Nanobody design against a Flavobacterium outer membrane beta-barrel protein

The surface covered by the nanobody was a patch of strands, loops and short helical stretches on an outer membrane beta-barrel protein from Flavobacterium, where aromatic side chains lay among polar ones. All structures and binding effects described here were computed rather than measured.

Target sequence: MKKLLSFSFLLIFIFGTAQELSYGPILGANFYDINNNNGSNTMQTDNSNSITFGAYGEYNFTEKIGIKTELLFLKTDFYYLPTKQPFEMNILSIAPNFKYDFGDKYRKGFYMLVGPKLAFATSIKSEGEDVKDSFETIIFGAQLGFGYRVLTFIDLQAKIDYDVTPFFKLNNGNKSKFFAAIISFNVDLAKILSSK

Starting nanobody: EVQLVESGGGLVQPGGSLRLSCAASGRTDSIYVVGWFRQAPGQEREFVALIYWSDGSTDYSDSAKGRFTISRDNAKNTVYLQMNSLKPEDTGVYFCAASLDKYPLFDYWGQGTQVTVSS

Predicted starting complex, target first:
């Protein structure tokens, strides 16, 4: 009990010295495709896109420098080219991004985002059947993006999401990796709640 | 760790028959499924038929169903493709492939055997 209270006091103290926090929901679109290192035994997609959603947390250390971490749920559809067998993958992605604001003041002008991404395949199915054992379910990647606060509580963002590790590989050395453009907006709930 | 060698290809007239063989060697006890694929020049590789190693169940492409039969000889570690009522559209290189996964995501491929259906 005393250690839990001490830990809670430490967390309050750390946040009590921080700059303004921003957090809230994200809604967007994921425009993805597949890079293959070999063209014959590959996973393919037909210019697929899907709705993505989640939440973010943002903390600026200075007027220009901060961190924006996004937690997103994504869905991808693809097929195994030789047989046309379809697959559906649901993904939980966490992306802690370094954030740099180009304007003179926080929330003025454009900002950039860059950072690693960790993605977890929460389900992989083919025609309703669980097939996760045939795939790589933990995926590392990187993101680069640009954003702009279009309203006092709404940001618009575009990010490129590039996987470093494959989601699928064969013993013959064939590998399949996702890449995507993510167009999203977020709502700053901290701003909305504090205006009461 | 699995080697596959196809044989039995050749030249045949329309309406004729051919029997292709796929001899498997190496870690054959690890095979879950074997399939046949074909490829005409300038076209994508196309699924033809597959057979599951454990229970002998089969699946066929629409173009193969009713004309082709995939079968297995466990004693020889050999898979056959009996091709009847052959058409010029069946011309191509036929590949045998094996999967070590219960889903047919094929790891190992043979070198192929040429099938030509022509007058």
């Amino acid at each position: 009990m005393k250690k839990l209270l001490s830990f809670s006091f430490l967390l309050i103290f750390i946040f009590g010295t921080a700059q303004e926090l921003s957090y809230g929901p994200i809604l967007g679109a994921n425009f993805y495709d597949i890079n293959n290192n070999n063209g014959s035994n590959t996973m393919q997609t037909d210019n697929s896109n899907s709705i993505t959603f989640g939440a973010y947390g943002e903390y600026n250390f200075t007027e220009k420098i901060g961190i924006k971490t996004e937690l997103l749920f994504l869905k991808t559809d693809f097929y195994y080219l030789p047989t046309k067998q379809p697959f559906e993958m649901n993904i939980l992605s966490i992306a802690p991004n370094f954030k740099y604001d180009f304007g003179d003041k926080y929330r003025k002008g454009f900002y950039m985002l860059v950072g690693p991404k960790l993605a977890f395949a929460t389900s992989i199915k083919s025609e309703g059947e669980d097939v996760k054992d045939s795939f790589e379910t933990i995926i590392f990647g990187a993101q680069l993006g640009f954003g702009y606060r279009v309203l006092t509580f709404i940001d618009l963002q575009a990010k490129i999401d590039y996987d470093v590790t494959p989601f699928f590989k064969l013993n013959n050395g064939n590998k399949s990796k996702f890449f995507a453009a993510i167009i999203s907006f977020n709502v700053d709930l901290a701003k909305i709640l504090s205006s009461k | 760790e699995v080697q596959l060698v196809e044989s039995g290809g050749g030249l045949v007239q329309p309406g004729g028959s051919l029997r292709l063989s796929c001899a498997a060697s190496g870690r054959t006890d690890s095979i879950y499924v074997v399939g046949w694929f074909r490829q005409a020049p300038g076209q994508e590789r196309e699924f033809v038929a597959l057979i599951y190693w454990s229970d002998g169940s089969t699946d066929y492409s629409d173009s193969a169903k009713g004309r082709f039969t995939i079968s297995r000889d466990n004693a020889k570690n050999t898979v056959y493709l009996q091709m009847n009522s052959l058409k010029p559209e069946d011309t191509g290189v036929y590949f045998c492939a094996a999967s070590l996964d219960k889903y047919p995501l094929f790891d190992y491929w043979g070198q192929g055997t040429q099938v030509t259906v022509s007058s």

Residues are numbered sequentially along each chain, without an antibody numbering scheme. In the starting model, the binder's CDR3 loop reached target residues including Tyr80, Phe87, Val131, Phe168 and Asn171. Its framework residues Phe37 and Phe47 rested against target Pro82 and Thr83. Each trial was built on the current lead and compared with it.

The first trial made Pro104→Ile + Asp107→Met in CDR3. Pro104 had only grazed target Tyr80, Thr83 and Gln85, while Asp107 lay against target Asn171 and hydrogen-bonded to its backbone. With this pair, the binder ended up binding worse in the prediction. The variant could not be placed reliably on the target. Losing the proline's rigidity or the aspartate's hydrogen bond may have mattered, but the two swaps could not be separated.

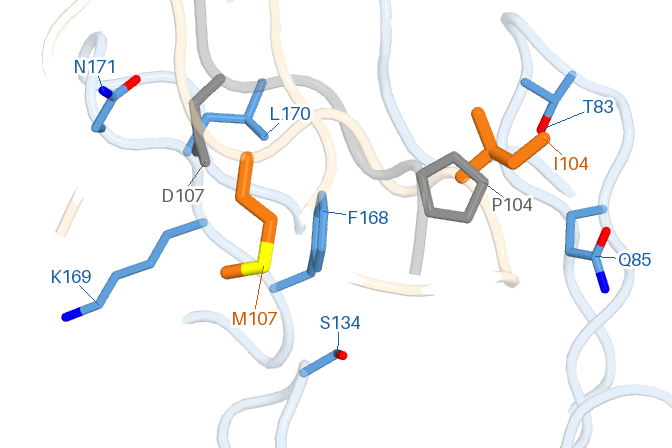
Pro104→Ile + Asp107→Met near target Thr83, Gln85 and Asn171, with old side chains in gray, new ones in orange and target residues in blue. Only one of the repeated predictions is pictured each time, with dashes for its possible hydrogen bonds; a bond that most other predictions lack is treated as absent in the text.

The second trial, Leu105→Phe, changed a CDR3 residue that sat against target Tyr80, Phe87 and Phe168. On this prediction, the swap would make binding stronger. The phenylalanine kept those partners and also reached target Met43, Ser134 and Phe135, while binder Leu100 gained contact with target Asn171. The larger ring probably filled this aromatic pocket more completely. The variant became the current lead.

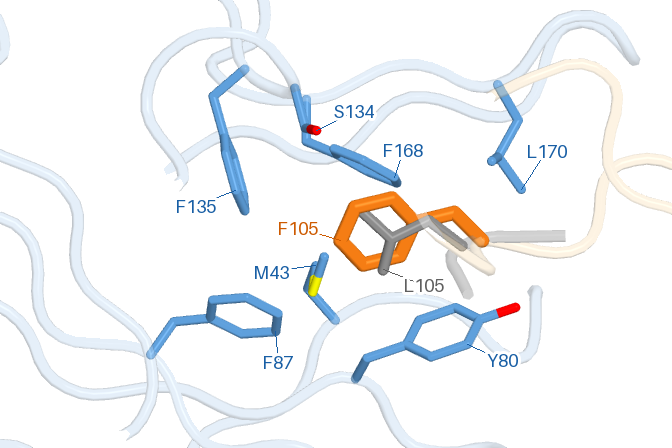
Leu105→Phe among target Met43, Tyr80, Phe87, Phe135 and Phe168.

Next came Phe106→Ser, one step along CDR3. Phe106 had leaned on target Tyr80 and formed a backbone hydrogen bond with it. The swap was worth a look, because it greatly impaired predicted binding. No dependable model of the complex emerged. Serine can make the same backbone bond, so the loss suggested that the ring itself mattered, perhaps by covering Tyr80 or bracing the loop.

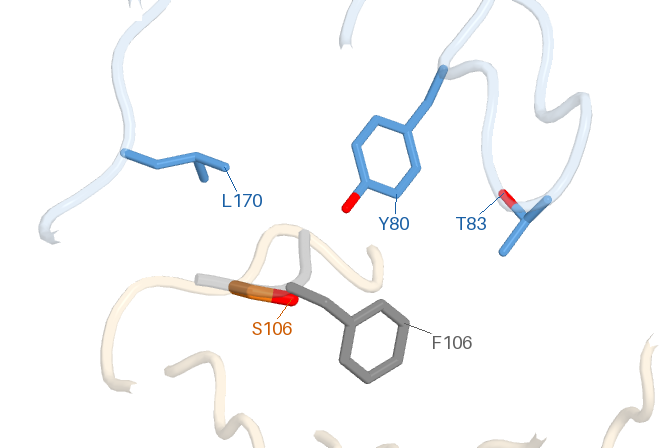
Phe106→Ser beside target Tyr80, Thr83 and Leu170.

The fourth trial combined Tyr103→Thr + Asp107→Tyr in CDR3. Tyr103 had hydrogen-bonded to target Gln85 and lain across Gln85, Phe87 and Val131. Asp107 had touched target Leu170 and Asn171 and hydrogen-bonded to Asn171 and, through backbone, to Asn172. The variant was expected to show far weaker binding than the current lead. Its position on the target was uncertain, and with two well-connected residues changed together, neither swap could be singled out.

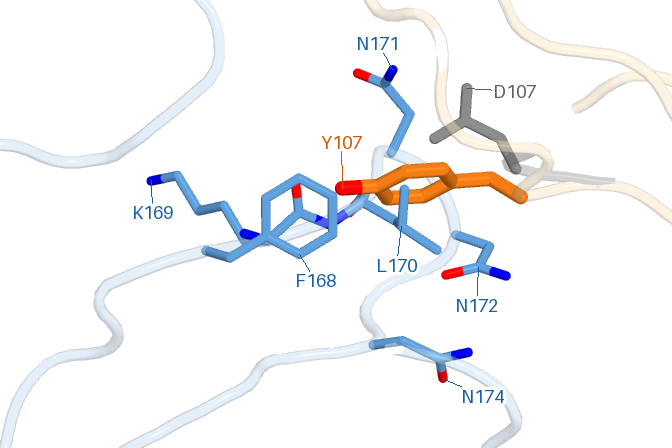
Asp107→Tyr near target Leu170, Asn171 and Asn172, with the variant laid onto the earlier design's pose.

The fifth trial, Asp101→Glu, lengthened an acidic CDR3 side chain that, in the current lead, only brushed target Ser134. The binder ended up with about the same predicted binding as before. The glutamate made a similarly faint contact with target Asn171, so one marginal interaction seemed to have replaced another. The swap was not kept.

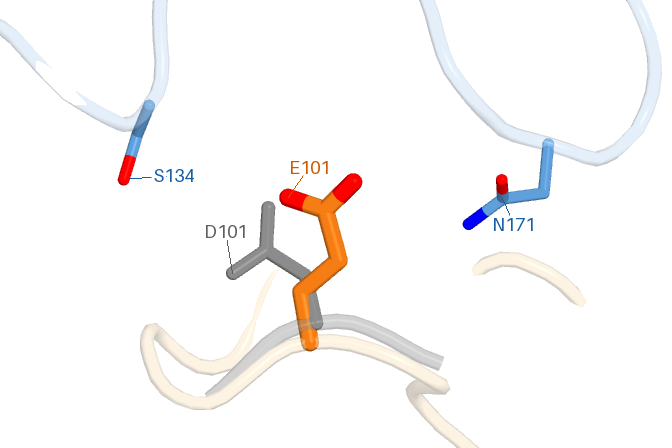
Asp101→Glu with target Ser134 and Asn171.

The sixth trial made Tyr52→Arg in CDR2, where the tyrosine had no consistent contact with the target. By the calculation, this would make binding weaker. The arginine hydrogen-bonded to the backbone of target Thr83, the binder shifted, and its Phe105 reached target Leu170. However, binder Phe37 lost target Thr83, Leu100 lost Asn171, and Tyr103 lost Val131. The new contacts apparently did not make up for the lost ones.

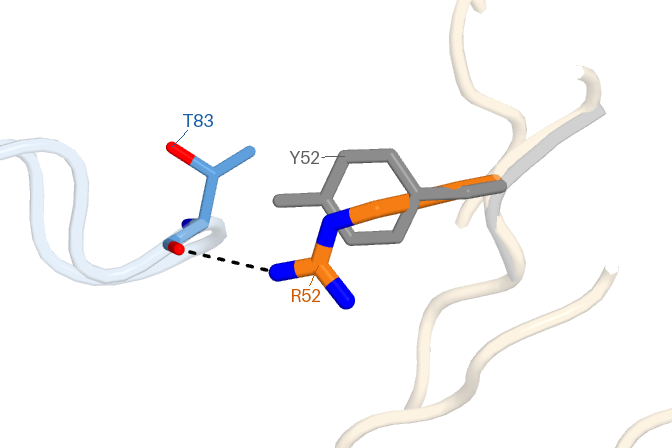
Tyr52→Arg near target Thr83, with the old binder laid onto the new pose.

The seventh trial made Tyr103→Ser alone, replacing the CDR3 residue that bonded to target Gln85 and covered Phe87 and Val131. This one was informative because it sharply reduced predicted binding. The serine made no lasting contact and the binder moved, parting its Leu100 from target Asn171 and its Asp107 from target Leu170. Serine kept a hydroxyl but probably lacked both the reach for Gln85 and the broad face needed for the nonpolar neighbors.

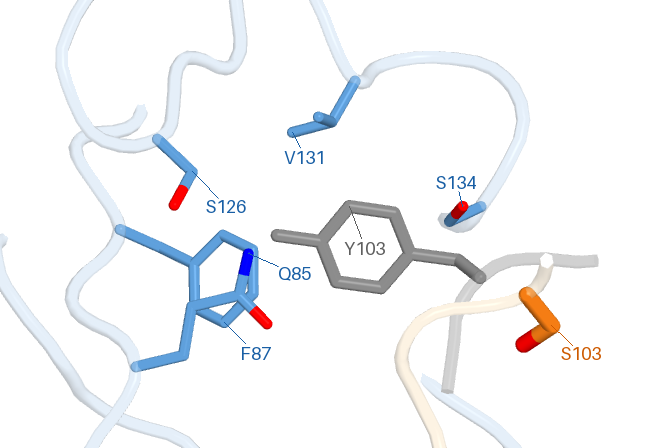
Tyr103→Ser near target Gln85, Phe87, Ser126 and Val131.

The eighth trial was Asp107→His, at the CDR3 position that met the target's Leu170, Asn171 and Asn172. This variant was expected to bind much more weakly than the current lead. The modelling gave it no trustworthy placement. Histidine can form hydrogen bonds, but its bulkier, mostly neutral ring was presumably a poor substitute for a compact carboxylate accepting a bond from the target's backbone.

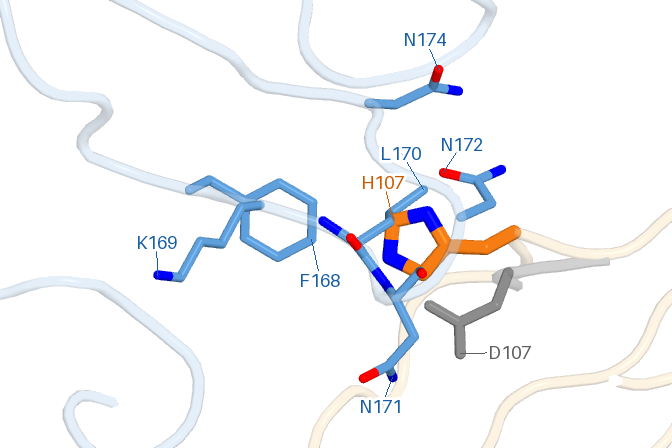
Asp107→His near target Leu170, Asn171 and Asn172, with the variant laid onto the earlier design's pose.

The ninth trial made Asp107→Tyr on its own, again replacing the aspartate bonded to target Asn171 and Asn172. Here the binder ended up binding far worse in the model. The tyrosine touched target Asn41, Leu170 and Asn172 and formed a backbone hydrogen bond with Asn41, but the aspartate's bonds were gone. Binder Asp101 picked up target Asn171 and Phe105 picked up Leu170, whereas Phe37 lost Pro82, Leu100 lost Asn171, and Phe106 no longer rested on Tyr80. The large ring seemed to fit only at the expense of other parts of the interface.

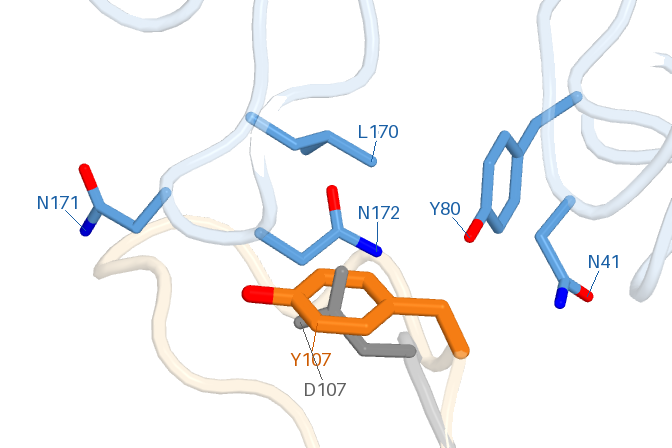
Asp107→Tyr with target Asn41, Leu170, Asn171 and Asn172, with the old binder laid onto the new pose.

The tenth trial, Phe105→His, changed the CDR3 ring seated among target Met43, Tyr80, Phe87, Ser134, Phe135 and Phe168. On this prediction, binding would be much weaker. The binding arrangement could not be resolved with confidence. Since leucine had been tolerated and phenylalanine preferred, the pocket appeared to need nonpolar bulk, which the smaller, polar imidazole did not supply.

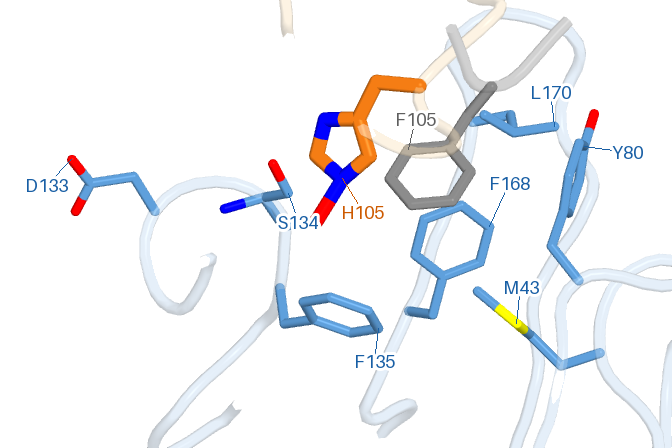
Phe105→His among target Met43, Tyr80, Phe135 and Phe168.

The eleventh trial made Asp107→Val, putting a small branched side chain in place of the aspartate bonded to target Asn171 and Asn172. The swap was telling, because it severely impaired computed binding. Again there was no reliable pose. Valine is close to aspartate in size, so excess bulk could not explain every loss here. The carboxylate's hydrogen bonding was the likelier common requirement.

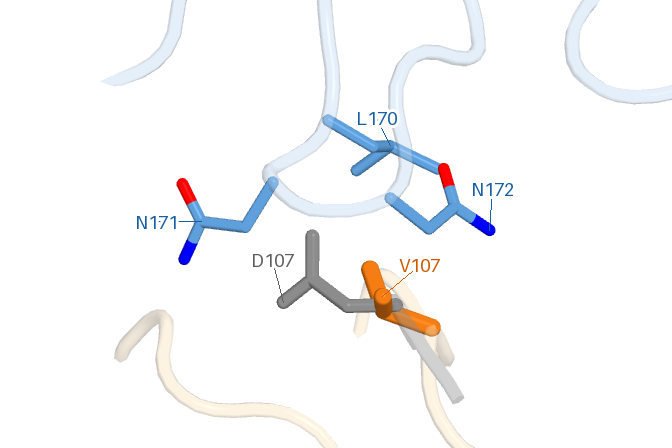
Asp107→Val beside target Leu170, Asn171 and Asn172.

The twelfth trial, Ser99→Gly, removed a side chain near the start of CDR3 that had no regular contact with the target. The variant was expected to show stronger binding than the current lead. The glycine stayed clear of the target too, so contacts did not explain the gain, although extra backbone freedom may have helped the loop settle. The swap was carried forward alongside Phe105.

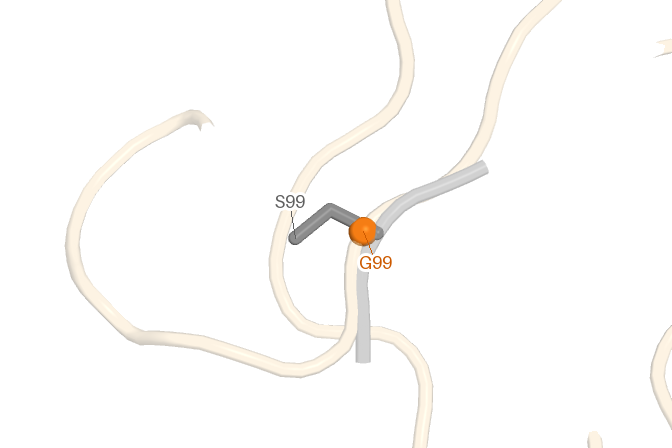
Ser99→Gly, with no target residue close enough to be drawn.

The thirteenth trial repeated Tyr52→Arg on this new lead, in which the CDR2 tyrosine still stood away from the target. The binder ended up with far worse predicted binding. This time the arginine found no stable partner. Binder Phe47 gained target Thr83 and Phe105 gained Leu170, but Leu100 again lost Asn171 and Tyr103 again lost Val131. The repeated losses suggested that Tyr52 helped indirectly, perhaps by supporting CDR3.

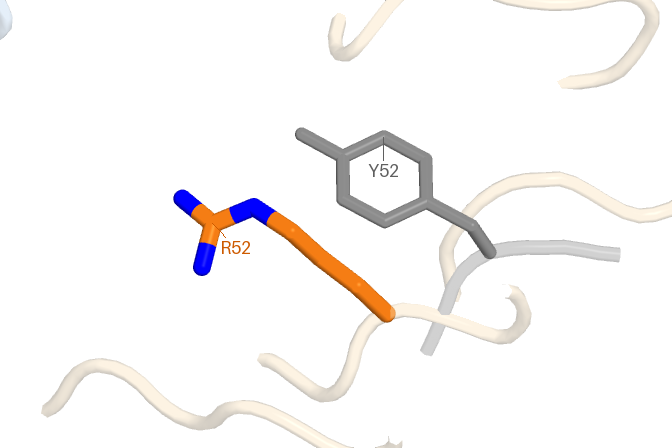
Tyr52→Arg, with no target residue near enough to be shown.

The fourteenth trial made Asp59→Gly at another CDR2 position without a persistent target contact. According to the model, this would make binding little different. The glycine also stayed out of the interface, consistent with a position that contributed little. The swap was not kept.

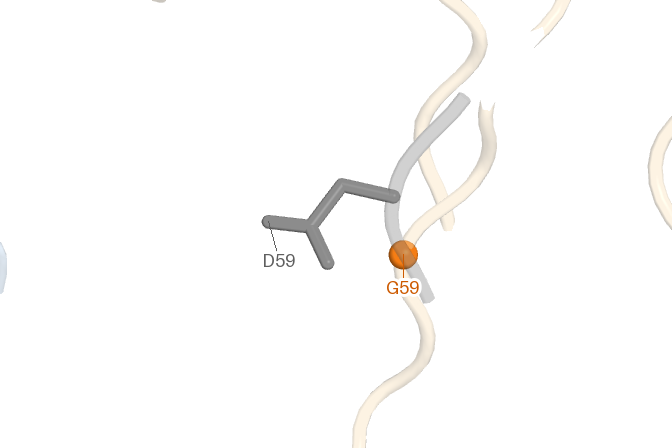
Asp59→Gly, with no target residue within drawing range.

The fifteenth trial paired Tyr32→Lys + Asp101→Lys. Tyr32, in CDR1, had not engaged the target, while Asp101, in CDR3, hydrogen-bonded to target Ser134 in the current lead. The pair merited attention because it improved predicted binding. Lys32 remained off the target, and Lys101 hydrogen-bonded to the backbone of target Lys169. A long side chain ending in a donor may have suited that backbone, but neither swap was tested alone, so the gain belonged to the pair. Both were kept.

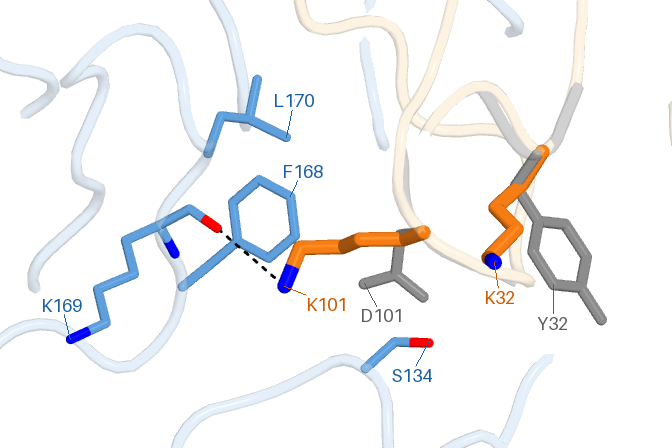
Tyr32→Lys + Asp101→Lys, with target Ser134, Phe168, Lys169 and Leu170.

That variant was the best design overall, carrying Tyr32→Lys + Ser99→Gly + Asp101→Lys + Leu105→Phe. It was predicted to bind far better than the starting nanobody, and its interface was modelled with confidence.

Final nanobody: EVQLVESGGGLVQPGGSLRLSCAASGRTDSIKVVGWFRQAPGQEREFVALIYWSDGSTDYSDSAKGRFTISRDNAKNTVYLQMNSLKPEDTGVYFCAAGLKKYPFFDYWGQGTQVTVSS

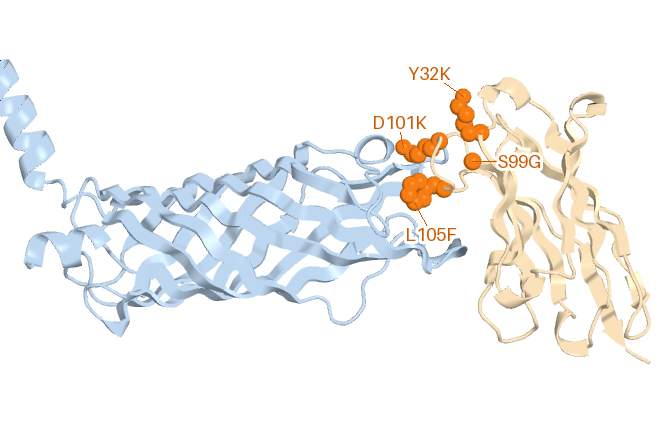
The whole final complex, with the target in pale blue, the binder in pale orange and side chains that differ from the start as orange spheres.

The predictions favored an interface carried by CDR3. Binder position 105 did best with a large nonpolar ring in the pocket lined by target Met43, Tyr80, Phe87, Phe135 and Phe168. Position 106 favored phenylalanine against target Tyr80. Position 103 favored tyrosine, which in the final model covered target Phe87 and Val131 and hydrogen-bonded to Gln85 and Ser126. Position 107 favored aspartate, bonded to the target's Asn171–Asn172 loop, over every replacement tried.

Around that core, binder Leu100 touched target Asn171, framework Phe37, Phe47 and Trp109 covered target Pro82 and Thr83, and binder Glu44 formed a salt bridge with target Lys84, although none of these binder residues was varied. The predictions also favored glycine at binder position 99 and lysines at 32 and 101 as a pair. They argued against small polar residues at 103 or 106, histidine at 105, loss of the carboxylate at 107, and arginine in place of Tyr52.